# Fitting a minibinder to a Methanocella HEAT repeat protein

Aromatic rings and positive charges lie side by side on this helical site of a HEAT repeat domain-containing protein from Methanocella. A binder must cover the rings without leaving the nearby lysines and arginines buried and unpaired.

Target sequence: MSDIAGLKDRDPKVRKKAVIAVGDAGGSGAVEELIALLDDPDDDVRLEAVVALGKIGDPRAVEPLIKKLKSYDYFYVRKKAGYTLYTFLKQERLDEGLRQKIRANWRSWYLT

Starting minibinder, 87 residues: SEEEEAEEVYELLKEVYEKLKEIAEEEGIDKAYEKREEIAEEVAKDASEPVQEFVRLMASMALIQVFFPEDFEDFDFEEEFLEYLKQ

This is the structural model for those sequences.
Amino acid sequence: MSDIAGLKDRDPKVRKKAVIAVGDAGGSGAVEELIALLDDPDDDVRLEAVVALGKIGDPRAVEPLIKKLKSYDYFYVRKKAGYTLYTFLKQERLDEGLRQKIRANWRSWYLT
Amino acid sequence: SEEEEAEEVYELLKEVYEKLKEIAEEEGIDKAYEKREEIAEEVAKDASEPVQEFVRLMASMALIQVFFPEDFEDFDFEEEFLEYLKQ
């Protein structure tokens, strides 16, 4: 509740703290808000959103994370997105279509 | 053998990381990123061609250890190298 409100705070330090807290809680209730934060103007917030989405493991994050991997973001944000997608591949329940989509895009994150 | 090459990949990427970490500490992370392929080529110069190519491709993943050292240990570079050889 208050953690979700912090996701929209004007101060990026407050947003970053909220992102970390939401990811640690592990619930899917804030996934759409975290996906939106992949485009946050602050690079620490973007990076922590990648981390939080990986911790939650909700497959809604797969396509947004692929987009981030292929973006013009800083290399460490892009590579964390790639690693996070790799952790999705370890999930027993991941849909086969999403697995194939991750695997089709993995080469691009190796090359960049 | 391919098994030996796969084991070598992990060790070479560790060496790439250590060299890139030194550059990042002395000249900044952006400089280390710029030099990643040069360092990978130097480190893997005596390895087989598929090992050289894979280590070069994965050089940025070696560098990410500066921020997320546990990611390197969790990522199975040997398995991914063997999968790479099948394509």
């Amino acid at each position: 509740m208050s953690d979700i409100a912090g996701l929209k705070d004007r101060d990026p330090k407050v947003r970053k703290k909220a992102v970390i807290a939401v990811g640690d809680a592990g619930g899917s209730g804030a996934v759409e808000e975290l996906i939106a934060l992949l485009d946050d103007p602050d690079d620490d917030v973007r990076l922590e959103a990648v981390v939080a989405l990986g911790k939650i493991g909700d497959p809604r994050a797969v396509e947004p994370l692929i987009k981030k991997l292929k973006s013009y973001d800083y290399f460490y944000v892009r590579k964390k997105a790639g690693y996070t997608l790799y952790t999705f591949l370890k999930q027993e329940r991941l849909d086969e279509g999403l697995r194939q989509k991750i695997r089709a895009n993995w080469r691009s994150w190796y090359l960049t | 053998s391919e098994e030996e090459e796969a084991e070598e990949v992990y060790e070479l990427l560790k060496e790439v990381y250590e060299k890139l970490k030194e550059i990042a500490e002395e000249e900044g992370i952006d400089k280390a990123y710029e030099k990643r392929e040069e360092i990978a080529e130097e480190v893997a110069k005596d390895a087989s061609e598929p090992v050289q190519e894979f280590v070069r491709l994965m050089a940025s993943m070696a560098l990410i250890q500066v921020f997320f050292p546990e990611d390197f240990e969790d990522f199975d570079f040997e398995e991914e190298f063997l999968e790479y050889l099948k394509q």

All structures and outcomes here are model predictions, untested at the bench. Each design was made from, and compared with, the best one so far, called the working design.

## Design 1: E73D, F75I, E78K

Were the binder to take on E73D, F75I and E78K, the predicted result would be improved binding. In the binder's loop, F75 had touched target Y83, Y86, W106, W109 and Y110; the smaller isoleucine kept only Y83 and Y110. Binder M61 gained contact with target Y110 and L111, while positions 73 and 78 had no steady partners before or after. Repacking may have helped, but no mutation could be credited individually. All three were carried forward.

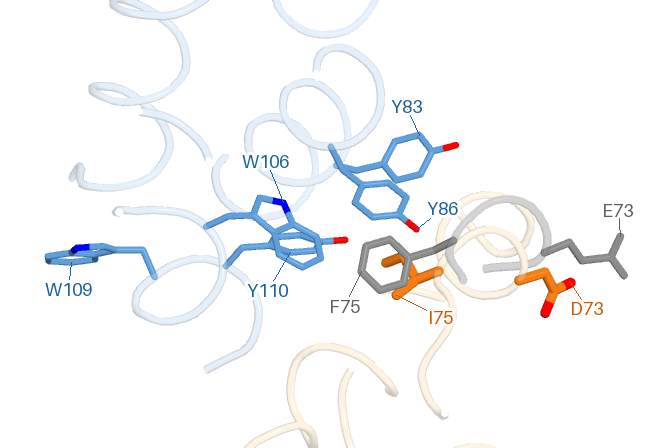
F75I and E73D near target Y83, Y86, W106, W109 and Y110, with old side chains gray, new ones orange and target residues blue. In every panel, a dashed line is a polar contact in that particular model; the text counts only contacts that most of the models share.

## Design 2: K31A, Y33K, A62V, F67K

Grafting K31A, Y33K, A62V and F67K onto the working design greatly improved its predicted grip. The new lysines, in helices 2 and 3, lay against target F75 and Y76 respectively, as the aromatics had; lysine's long hydrocarbon stem can cover a ring. Positions 31 and 62 made no steady contact. The pose shifted, bringing binder D30 into a hydrogen bond with target Y76 and binder R36 against target F75. The gain belonged to the set, which was kept.

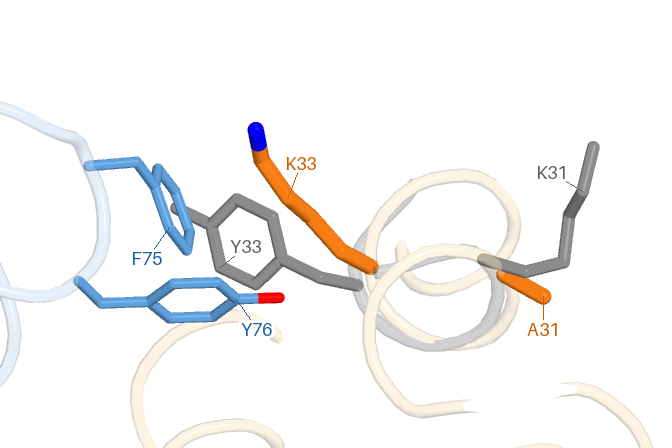
Y33K and K31A with target F75 and Y76, the old binder laid onto the new pose.

## Design 3: F68E

F68E was a large loss for predicted binding. Binder F68, in helix 3, had rested against target L47, V51 and K80, and with glutamate the complex could not be modelled reliably. This largely greasy patch probably suited a ring much better than a carboxylate, despite the nearby lysine. F68 stayed.

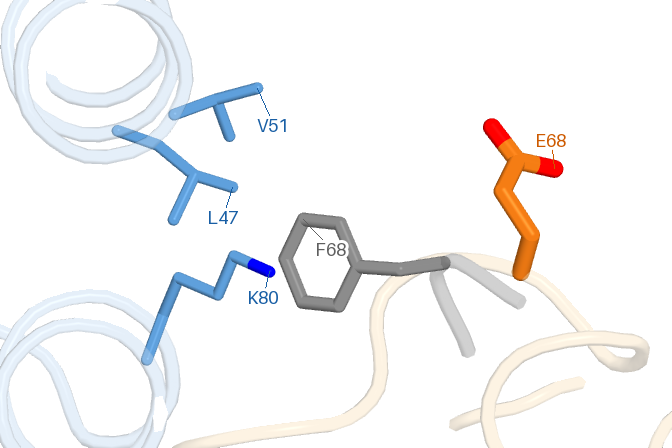
F68E with target L47, V51 and K80, the variant laid onto the earlier design's pose.

## Design 4: L57H, K67M, F68Y

As far as modelled binding went, L57H, K67M and F68Y together were strongly detrimental. All three helix 3 positions kept their partners. Binder H57 even added a hydrogen bond to the target Y110 backbone, and binder Y68 one to target E48. Elsewhere, binder D30 lost target Y76 and binder Q65 lost target Y83. The new hydrogen bonds may not have repaid the cost of burying polar groups. The set was dropped.

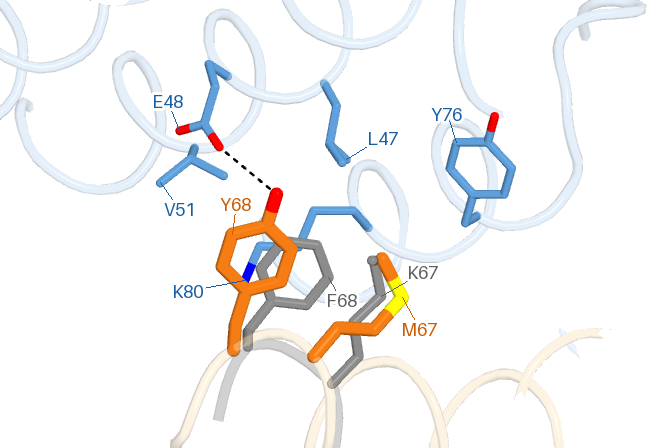
F68Y and K67M with target L47, E48, V51, Y76 and K80.

## Design 5: I64A, F68D, E80F

Relative to the working design, I64A, F68D and E80F greatly weakened the predicted association, leaving no dependable pose. Binder I64 had covered target K79, K80 and Y83, which alanine could scarcely reach. Aspartate repeated the charge substitution at 68, and phenylalanine could not supply binder E80's hydrogen bond to target Y86 or salt bridge to target R103. Any could have contributed, and none was kept.

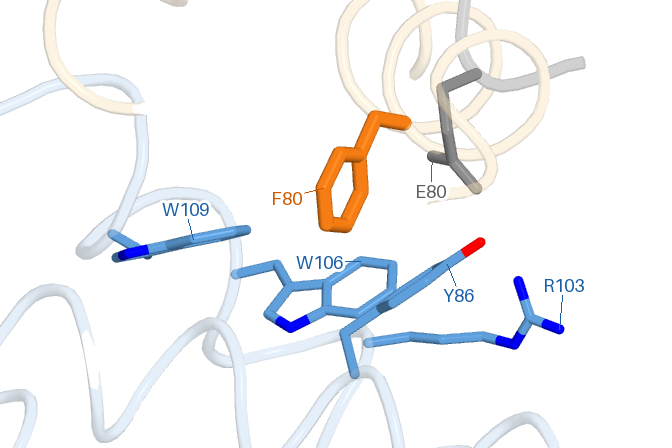
E80F with target Y86, R103, W106 and W109.

## Design 6: K33G, I64A, K67H, D74E

In the model, K33G, I64A, K67H and D74E appeared to compromise binding severely. No trustworthy pose emerged. Glycine and alanine removed side-chain bulk that had covered target F75, K79, K80 and Y83, and histidine replaced the lysine against target Y76. Glutamate lengthened a loop side chain that had bonded to target Y83 and K90. The effects were inseparable, and the working design stood.

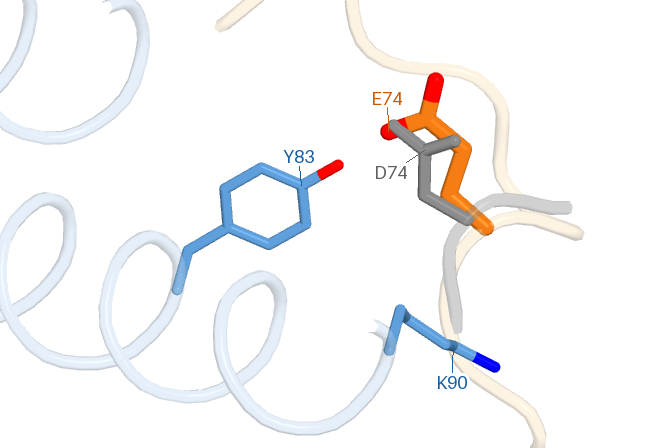
D74E with target Y83 and K90.

## Design 7: K67M, I75L, D76E

Were the binder to adopt K67M, I75L and D76E, the expected result would be a large loss of binding. Binder K67 had touched target Y76, binder I75 had met target Y83 and Y86, and binder D76 had made a backbone hydrogen bond to that Y86. The loop changes were chemically mild, yet the variant could not be placed with confidence, so the cause remained unclear. It was discarded.

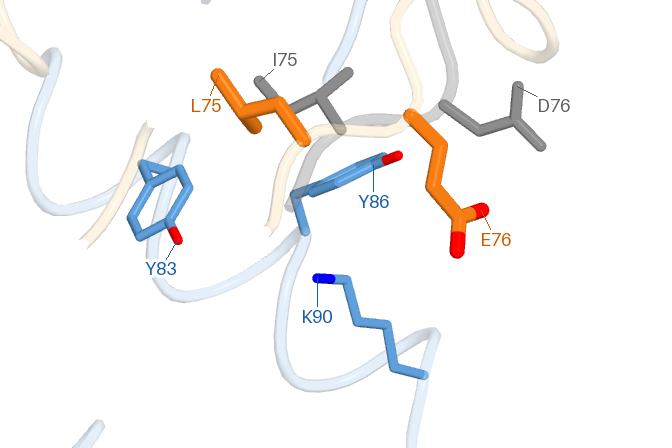
I75L and D76E with target Y83, Y86 and K90.

## Design 8: K33I, K67W, E70M

Grafting on K33I, K67W and E70M greatly loosened the modelled grip. Binder positions 33 and 67 still touched target F75 and Y76. In the loop, M70 retained target Y83 but could not make glutamate's salt bridge to target K80. Binder I64 and Q65 also left target Y83. Extra hydrophobicity apparently did not offset these losses, and the set was rejected.

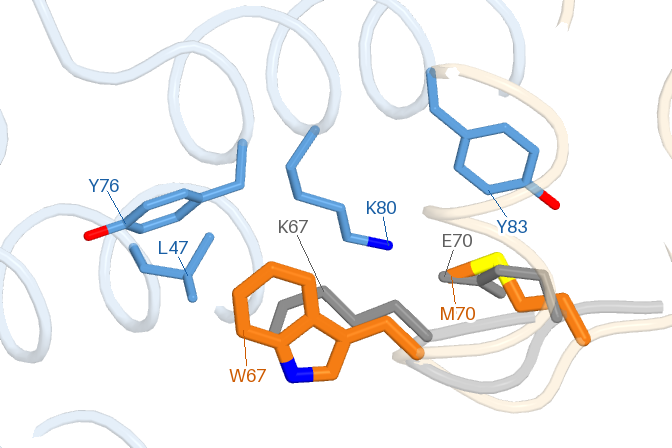
E70M and K67W with target L47, Y76, K80 and Y83.

## Design 9: I64V, F68Y, E70K

I64V, F68Y and E70K amounted to a large predicted loss for binding. The shorter binder V64 reached only target K79, and binder Y68 traded target V51 and K80 for Y76. Binder K70 put a positive charge beside target K80, where a salt bridge had been. Repulsion and thinner packing were both plausible causes. None was retained.

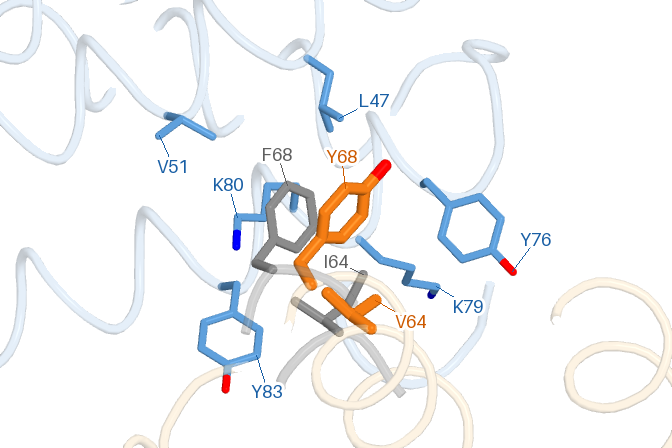
I64V and F68Y with target L47, V51, Y76, K79, K80 and Y83.

## Design 10: D74L

For computed binding, D74L was strongly detrimental. Leucine touched target Y83 and preserved the backbone hydrogen bond to target K90, but lost aspartate's hydrogen bond to Y83 and salt bridge to K90. Binder D71 also took over target K80 and Y83 from binder E70. This isolated mutation suggested that the loop's carboxylate mattered, so D74 remained.

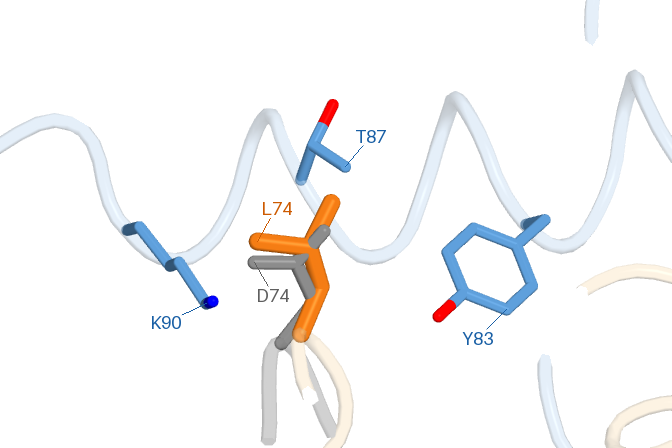
D74L with target Y83, T87 and K90.

## Design 11: R36M

Relative to the working design, R36M strengthened the predicted association. The helix 2 arginine had lain against target F75, which methionine only grazed. Elsewhere, binder K33 gained target Y76, binder M61 reached target G82 and binder D74 nestled against target K90, although binder L57 lost target L111. The benefit may have been indirect, perhaps from removing a positive charge near a basic surface. R36M joined the working design.

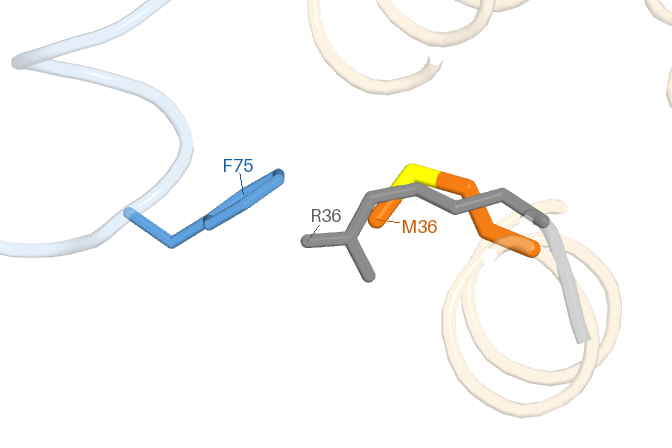
R36M with target F75.

## Design 12: D30E, Q65M, D71Q, Y84M

D30E, Q65M, D71Q and Y84M appeared to compromise predicted binding badly. Binder D30 had hydrogen-bonded to target Y76, and binder Y84 had met target Y110. Binder Q65 and, marginally, D71 had touched target Y83. Without a credible new pose, the altered reach, lost charge and lost ring could not be disentangled. The set was dropped.

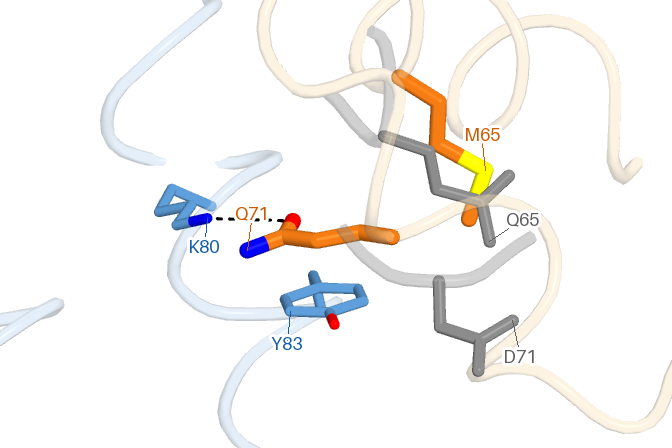
D71Q and Q65M with target K80 and Y83.

## Design 13: M58L, S60Q, I64E, D76W

Were the binder to carry M58L, S60Q, I64E and D76W, the result would be far weaker predicted binding. No reliable arrangement was found. Binder M58 had spanned target W106, W109 and Y110, and the small binder S60 had fitted against target F75 and K79. Changing their shapes, charging the packed position 64 and enlarging loop position 76 could each have spoiled the fit. None was adopted.

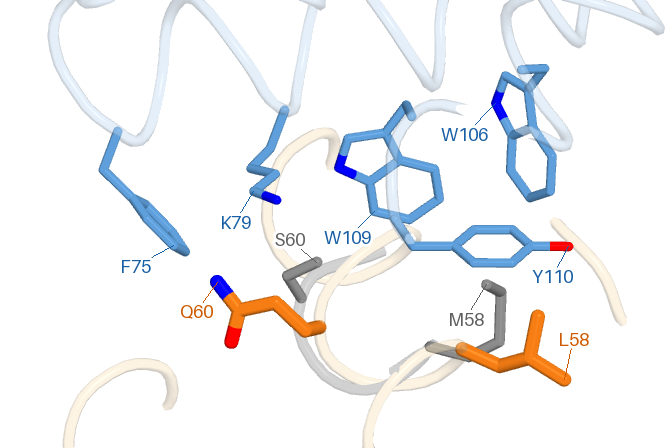
M58L and S60Q with target F75, K79, W106, W109 and Y110, the variant laid onto the earlier design's pose.

## Design 14: D30E, M36Q, F68Y, E79W

Grafting D30E, M36Q, F68Y and E79W onto the working design sharply loosened its computed grip. Binder E30 merely brushed target Y76, losing the hydrogen bond, and W79 in binder helix 4 forfeited the salt bridge to target R107. Positions 36 and 68 kept their contacts. The lost polar pairings were possible causes, though neither was isolated. The working design was unchanged.

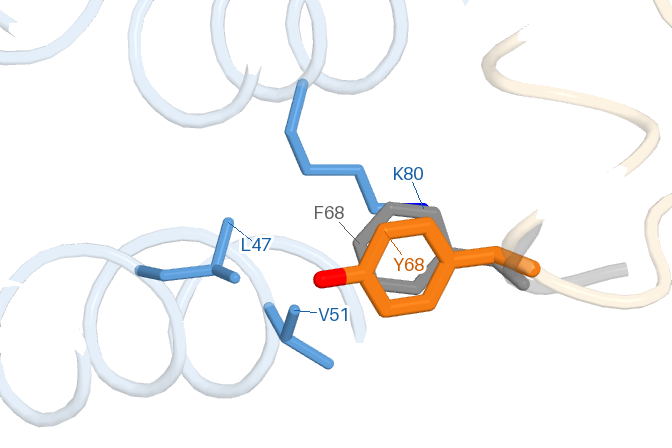
F68Y with target L47, V51 and K80.

## Design 15: D76S

D76S was a large loss for modelled binding. The backbone hydrogen bond to target Y86 survived, so the residue's own contacts did not explain the result. Binder M58, M61 and D74 lost packing against target W106, G82 and K90 respectively. Aspartate may have helped shape the loop, and it was retained.

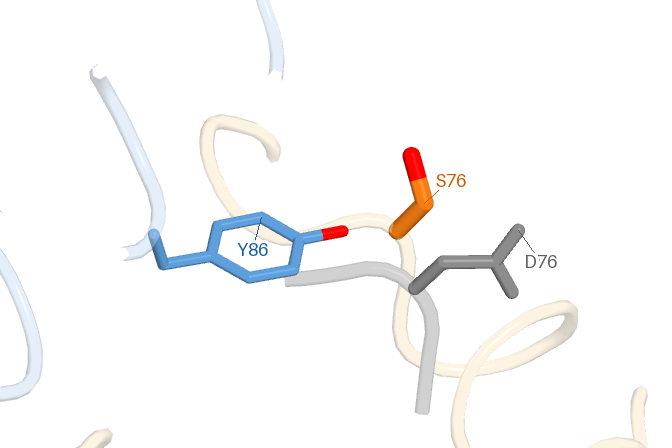
D76S with target Y86.

## Design 16: L12K, E27N, K33Y

As far as predicted binding went, L12K, E27N and K33Y were highly detrimental. Binder Y33 kept target F75 but lost Y76; the pose shifted, and binder D30 lost its hydrogen bond to target Y76. Positions 12 and 27 had no steady target contacts, though charging position 12 could have disturbed the binder's fold. The set was not kept.

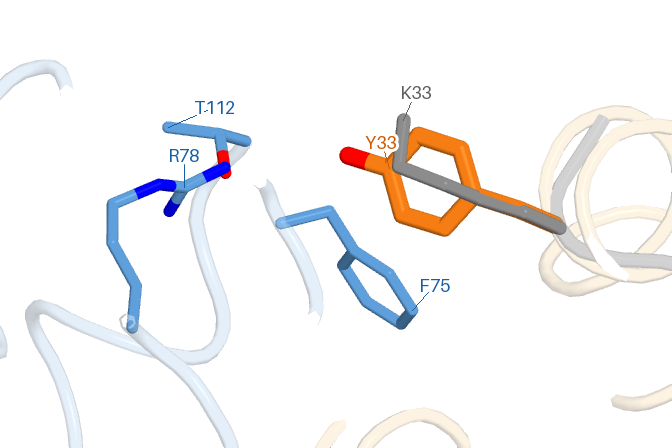
K33Y with target F75, R78 and T112, the old binder laid onto the new pose.

## What this target wants

Design 11 was the best overall, predicted to bind far better than the start through a confidently modelled interface. It carried K31A, Y33K, R36M, A62V, F67K, E73D, F75I and E78K.

Final sequence: SEEEEAEEVYELLKEVYEKLKEIAEEEGIDAAKEKMEEIAEEVAKDASEPVQEFVRLMASMVLIQVKFPEDFDDIDFKEEFLEYLKQ

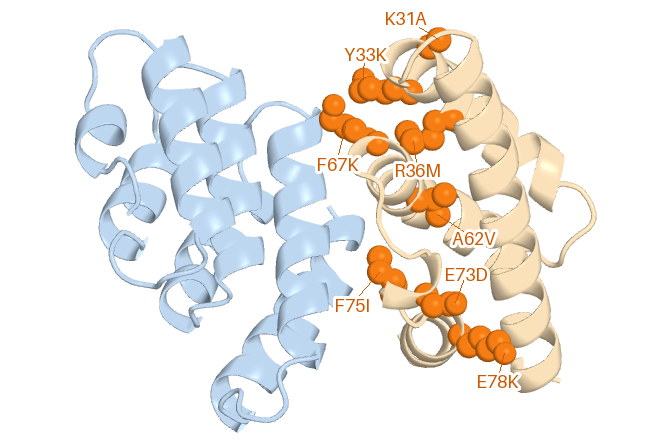
The final complex, with the target pale blue, the binder pale orange and side chains that differ from the start as orange spheres.

The predictions favor a hydrophobic face on binder helix 3: methionines at 58 and 61 against the target's tryptophans, isoleucine at 64 across target K79, K80 and Y83, and phenylalanine at 68 over target L47 and V51. They also favor methionine over arginine at binder 36 and, on evidence from grouped mutations, lysines at 33 and 67 and isoleucine at 75.

Around that core, the model favors acidic binder residues: D30 for target Y76, E70 for target K80, D74 for target Y83 and K90, E79, E80 and E83 for target R107, and D76 in the loop.

The clearest changes to avoid, each predicted to be costly alone, are F68E, D74L and D76S. Shrinking binder I64, putting tyrosine at 68 and removing the acid at 70 also look unfavorable, but only ever appeared alongside other mutations.